# Designing a minibinder for a class F sortase

The target is a class F sortase from Jiangella, or possibly one domain of it. Sortases are bacterial enzymes best known for anchoring proteins to the cell wall.

Target sequence: MSQLDGPERPAAASTPEPSATYDPSEQSAVPGEPVGRAEGRYDLRVPLLGIQAPVIEIAADAGRVLLPPKDPLLAGWWRDGAAPGAEVGSAVVVGHAVEGGEAAFNSVGRLRPGNALAISGADGEQWYRVVSAETMSPADLAARADELFAQDVPGRLVLVTCADWDGTAFRSNVVVTAAPT

The starting binder has 94 residues and three helices: NEEEYEEYLELYEELVEEQKELKEEVKEKLEDDDENKEEYKKFIKEIEILLQYFQFLLVMAFRTGDKELIELVEEIIKEIQKFYKKAKKKLKKL

The site consists mostly of target loops, including Ala62 to Pro72, His96 to Glu99 and Trp165 to Phe170, along with strand residues such as Cys162 and a helix running from Pro138 to Asp146. Binder helix 2 lies across it, flanked by helices 1 and 3.

All structures and binding effects here are computed and would need experiments to confirm them. Each step makes one or two replacements in the template, the best design so far, and is judged against it.

## 1. Position 41

What happens to affinity when lysine 41 to arginine is introduced into the binder? Predicted affinity holds steady. Neither side chain at this helix 2 position keeps a contact with the target, and both are positively charged. The binder shifts in the model, but the template stays as it is.

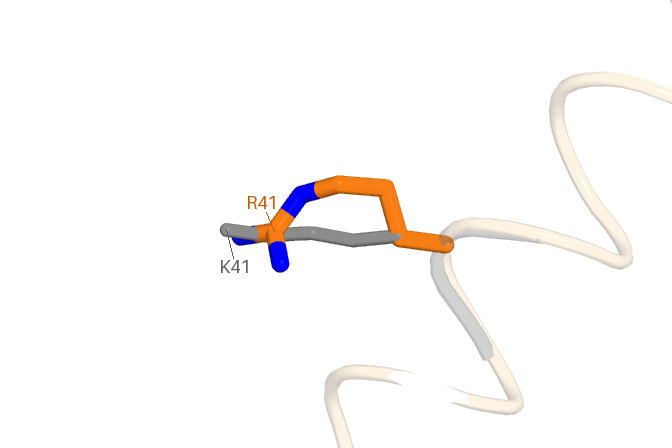
Lysine 41 to arginine, with the old binder overlaid on the new model, the old side chain gray and the new one orange; target residues, blue in the close-ups, are too distant to appear here. These views use one predicted model apiece and draw its polar contacts as dashes; the text follows the consensus of the predictions, so the two can differ.

## 2. Position 4

Is the glutamate 4 to isoleucine variant going to bind the target worse? No, about equally, by prediction. Glu4, in helix 1, lies against the target's Arg64 and forms a salt bridge with it. Isoleucine keeps the packing without the charge, which suggests that this salt bridge is dispensable. The template keeps Glu4.

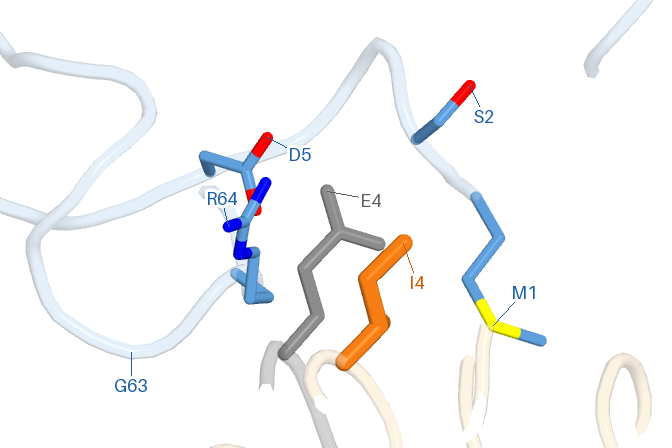
Glutamate 4 to isoleucine, with target residues including Gly63 and Arg64.

## 3. Positions 1 and 52

What do asparagine 1 to valine and glutamine 52 to tryptophan do to the strength of the complex? They are predicted to weaken it greatly, and both are dropped.

Position 1, at the chain's tip, has no lasting target contact either way. Gln52, in helix 2, hydrogen-bonds to the target's His96 and the backbone of Ala97 while packing against His96, Cys162 and Phe170. Tryptophan keeps that packing and adds Pro68 and Thr161, but loses the hydrogen bonds. The binder also moves, and its Glu4, Tyr8 and Leu11 lose their packing on the target's Arg64 and Val65. A bulky ring in a snug polar spot is the likely cause, although it is not tested alone.

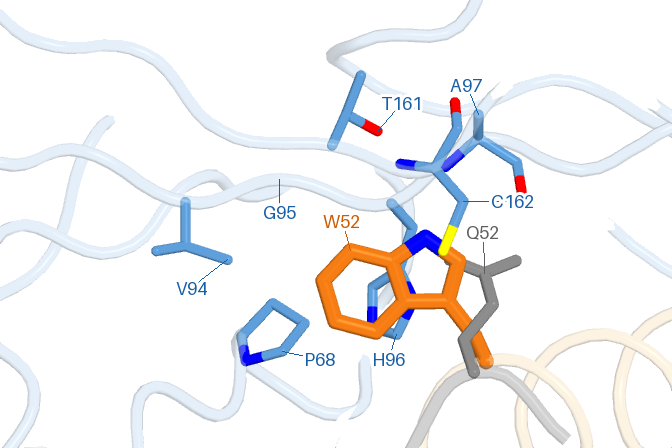
Glutamine 52 to tryptophan, with target residues including Pro68, His96, Ala97 and Cys162.

## 4. Positions 55 and 64

Do glutamine 55 to lysine and threonine 64 to valine compromise binding? Yes, the model says they do, so neither is kept.

Both sit in helix 2, where position 64 stays off the target. Gln55 rests against the target's Cys162 and Phe170 and hydrogen-bonds to the backbone of Ser172. Lysine retains none of this, bonding instead to the Phe170 backbone. The binder's Gln52 also loses its packing on Phe170, and Gln81 its packing on Thr168. A neutral amide may suit this enclosed spot better than a long, charged side chain, though Val64 could contribute.

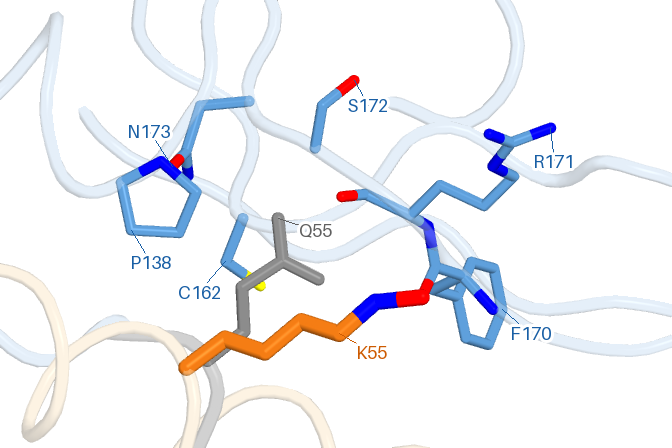
Glutamine 55 to lysine, with target residues including Cys162, Phe170 and Ser172.

## 5. Position 51

How does affinity respond to leucine 51 to isoleucine? It is computed to stay about level. Leu51, in helix 2, only grazes the target's Thr168, so little is lost when isoleucine gives up that contact. The binder settles a little differently, and the template retains leucine.

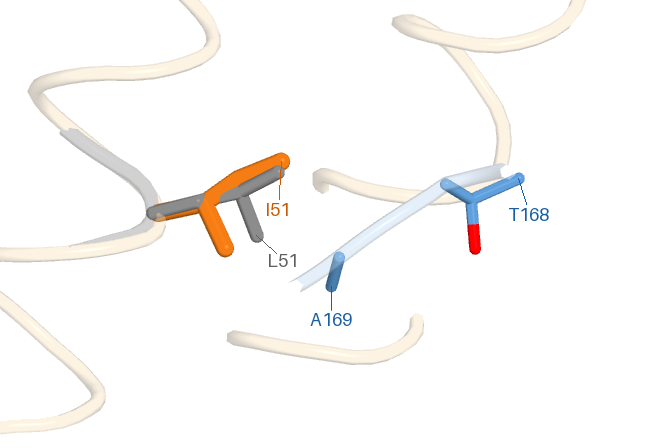
Leucine 51 to isoleucine, with the old binder overlaid on the new model, near the target's Thr168 and Ala169.

## 6. Position 81

Is the glutamine 81 to glycine variant going to bind worse? No, it is predicted to bind better, and it becomes the template.

Gln81, in helix 3, presses against the target's Thr168 and Ala169, whereas glycine just brushes Thr168. The binder's Tyr84 also loses its packing on Thr168. In exchange, helix 2 gains hydrophobic contacts: Leu51 with the target's Trp165, and Phe56 with Val160. Glycine usually destabilizes a helix, but here removing a side chain may give the target loop room and let helix 2 seat more closely.

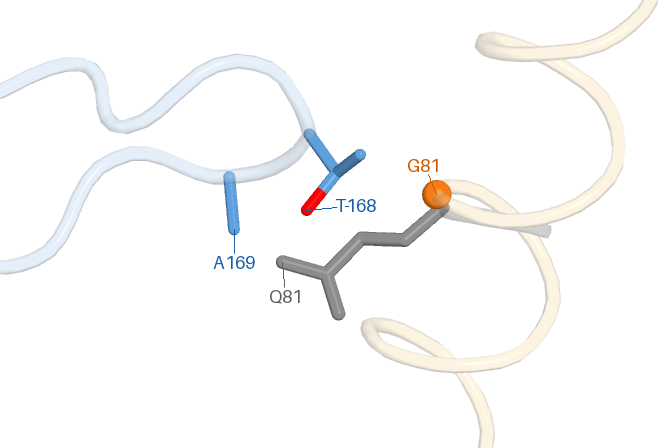
Glutamine 81 to glycine, beside the target's Thr168 and Ala169.

## 7. Position 25

What does glutamate 25 to phenylalanine do to the strength of the complex? It weakens the modelled complex and is discarded. Neither residue at this helix 1 position holds a target contact, and the only change noted elsewhere is new packing of the binder's Tyr84 on the target's Gly167. The contacts do not explain the loss.

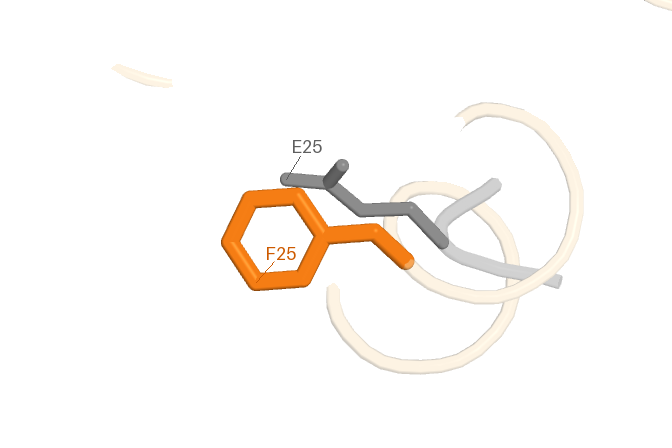
Glutamate 25 to phenylalanine, with the old binder overlaid on the new model and no target residue close enough to show.

## 8. Positions 48 and 53

Do glutamate 48 to glutamine and tyrosine 53 to glutamine compromise binding? No, predicted binding is intact, but without a gain the template stands.

In helix 2, Glu48 packs against the target's Val98 and Glu99 and hydrogen-bonds to the Glu99 backbone. Glutamine does the same and also reaches Trp165. Tyr53 lies against the target's Leu67, Pro68, Lys70 and His96, bonding to the backbones of Pro68 and Lys70, while Gln53 makes only glancing contact. As the binder shifts, its Gln55 picks up the target's Pro138 and its Tyr84 picks up Gly167. Gains may be offsetting the loss of the ring, but the pair cannot establish that.

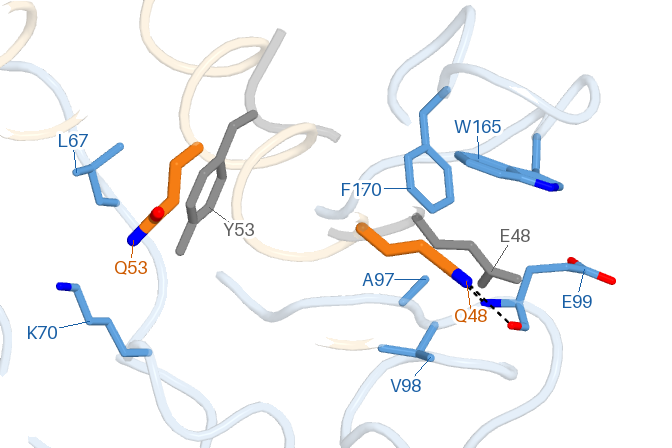
Glutamate 48 and tyrosine 53 to glutamine, with target residues including Leu67, Lys70, Val98, Glu99 and Trp165.

## 9. Positions 45 and 48

What happens to affinity with lysine 45 to valine and glutamate 48 to glutamine? Predicted affinity rises, and both replacements join Gly81 in the template.

Position 45, in helix 2, packs against the target's Val98 before and after, with valine offering a compact, nonpolar partner. Gln48 preserves glutamate's contacts with Val98 and Glu99, including the backbone hydrogen bond, and adds Phe170. It also removes a negative charge beside the target's acidic Glu99. Both changes make chemical sense, but neither is tested alone, so the credit belongs to the pair.

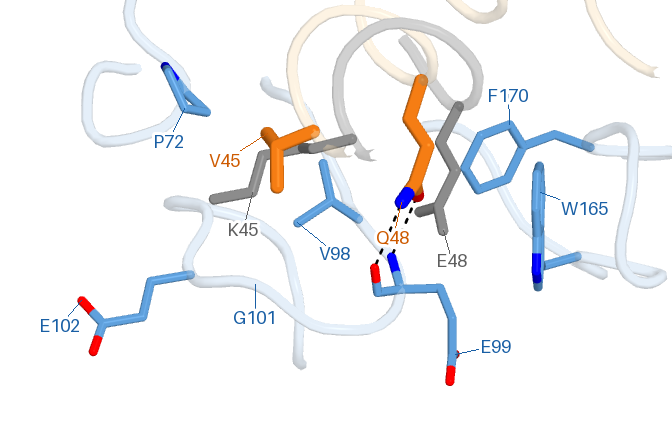
Lysine 45 to valine and glutamate 48 to glutamine, with target residues including Val98, Glu99 and Phe170.

## 10. Positions 14 and 45

Will a variant with glutamate 14 to lysine and valine 45 to isoleucine bind worse? No, it is expected to bind about equally. In helix 1, Glu14 has no lasting contact and lysine merely skims the target's Val30. Ile45 meets the target's Val98 just as valine does, so its extra carbon finds no new partner. The binder repositions, and neither replacement is carried forward.

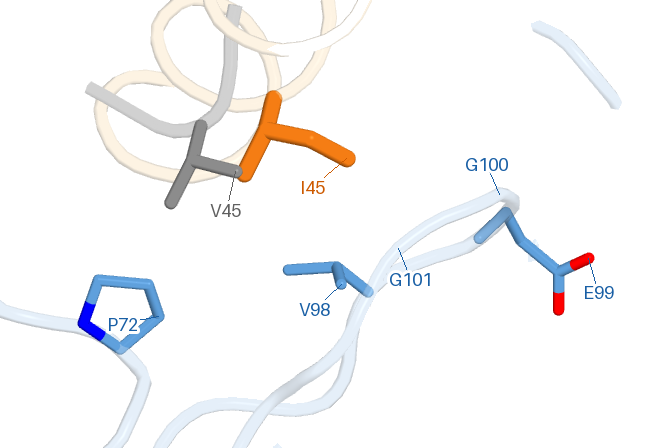
Valine 45 to isoleucine, with target residues including Pro72, Val98 and Glu99.

## 11. Position 14

What does glutamate 14 to threonine do to the strength of the complex? Nothing notable, by prediction. Like glutamate, threonine forms no persistent target contact, although the binder shifts and its Glu4 gains packing on the target's Gly63. Position 14 appears to tolerate negative, positive and neutral side chains. The template is unchanged.

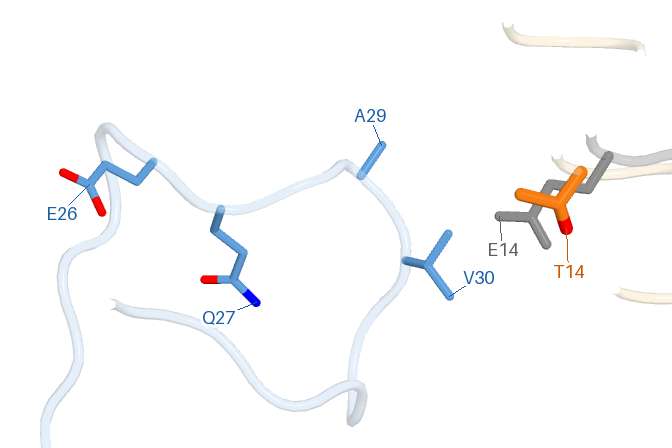
Glutamate 14 to threonine, near the target's Glu26, Gln27, Ala29 and Val30.

## 12. Positions 25 and 85

Do glutamate 25 to phenylalanine and lysine 85 to glutamine compromise binding? Yes, predicted binding suffers, and both are set aside.

Phe25 again stays clear of the target. In helix 3, Gln85 keeps lysine's packing on the target's Thr168 and adds a hydrogen bond to the Gly167 backbone. The binder's Gln48 gains contact with Trp165, and Tyr84 with Gly167. These additions do not account for a decline. Phe25 was unfavorable alone in step 7, making it the likelier cause.

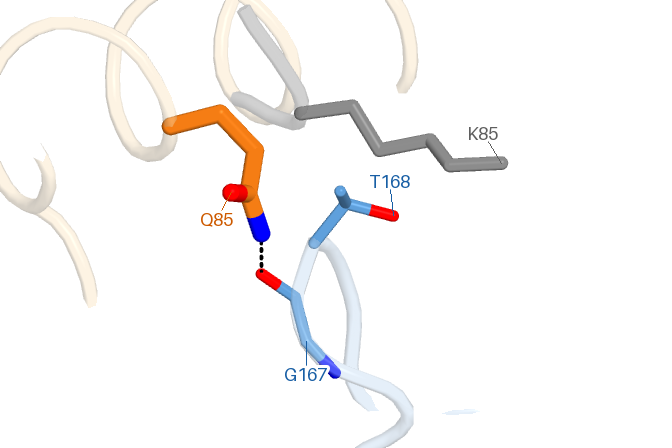
Lysine 85 to glutamine, beside the target's Gly167 and Thr168.

## 13. Positions 57 and 85

What happens to affinity when leucine 57 to glutamate and lysine 85 to arginine are introduced? Computed affinity falls, so the template stays.

Leu57, in helix 2, packs against the target's Val65. Glutamate trades that for a salt bridge with Arg64, while Arg85 rests on Thr168 as lysine does. The binder moves, its Leu11 losing the target's Leu67 and its Tyr84 gaining Gly167. A charge beside the hydrophobic Val65 and Leu67 patch may cost more than the salt bridge returns, though an effect of Arg85 cannot be excluded.

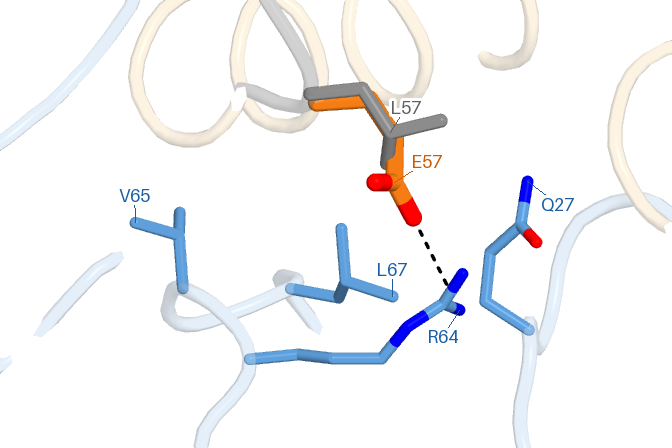
Leucine 57 to glutamate, with the target's Gln27, Arg64, Val65 and Leu67.

## 14. Position 21

Is the glutamate 21 to aspartate variant going to bind worse? No, about equally in the model. This helix 1 side chain shortens but keeps its charge, and neither version engages the target. Glu21 remains in the template.

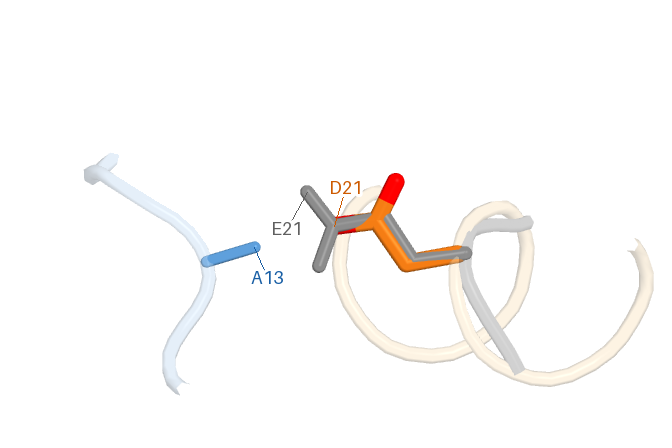
Glutamate 21 to aspartate, with the old binder overlaid on the new model, near the target's Ala13.

## 15. Positions 18 and 62

What do glutamate 18 to aspartate and phenylalanine 62 to tyrosine do to the strength of the complex? Its predicted strength hardly changes, and neither is adopted.

Glu18, in helix 1, pairs with the target's Lys70 in the starting design, but has no stable contact in the template, nor does aspartate. In helix 2, Tyr62 covers the target's Pro138 and Ala139 as phenylalanine does, suggesting that the ring is what serves here. The binder shifts, and its Tyr53 adds a hydrogen bond to the target's Pro69 backbone.

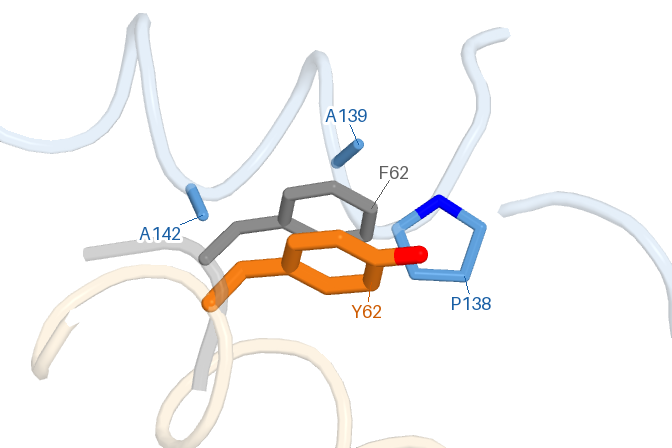
Phenylalanine 62 to tyrosine, with the target's Pro138, Ala139 and Ala142.

## What this target wants

The best design is the template from step 9, carrying lysine 45 to valine, glutamate 48 to glutamine and glutamine 81 to glycine. It is predicted to bind far better than the start, with a confidently modelled interface.

Final sequence: NEEEYEEYLELYEELVEEQKELKEEVKEKLEDDDENKEEYKKFIVEIQILLQYFQFLLVMAFRTGDKELIELVEEIIKEIGKFYKKAKKKLKKL

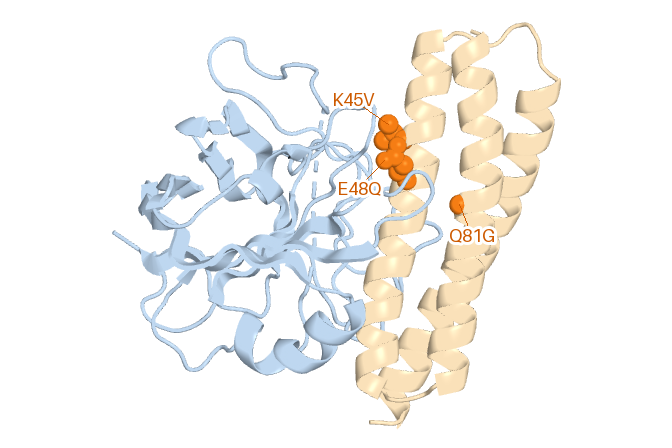
The final complex, with the target pale blue, the binder pale orange and the side chains that differ from the start as orange spheres.

Helix 2 carries most of the modelled interface. The predictions favor glutamines at binder positions 52 and 55, which hydrogen-bond to the target's His96, Ala97, Ser172 and Asn173 while packing around Cys162 and Phe170. Beside the target's Val98 and Glu99, they favor valine or isoleucine at 45 together with glutamine at 48. At 81, next to the target's Thr168, they prefer glycine to glutamine.

Nonpolar packing surrounds this polar center. The binder's Tyr8, Leu11, Leu57 and Met60 cover the target's Val65, Tyr53 and Phe56 meet Leu67 and Pro68, and Leu51 and Tyr84 meet Trp165. Leu58, Val59 and an aromatic ring at 62 lie against the target helix at Pro138, while Arg63 pairs with its Asp146. Many of these positions are never varied, so their roles rest on the modelled contacts alone.

The predictions argue against phenylalanine at 25 and, on the evidence of paired replacements, against tryptophan at 52, lysine at 55 and glutamate at 57. The replacements tried at 4, 14, 18, 21 and 41 bring little change. Overall, they favor a close fit along helix 2 that preserves its central hydrogen bonds, and added contacts alone do not ensure a gain.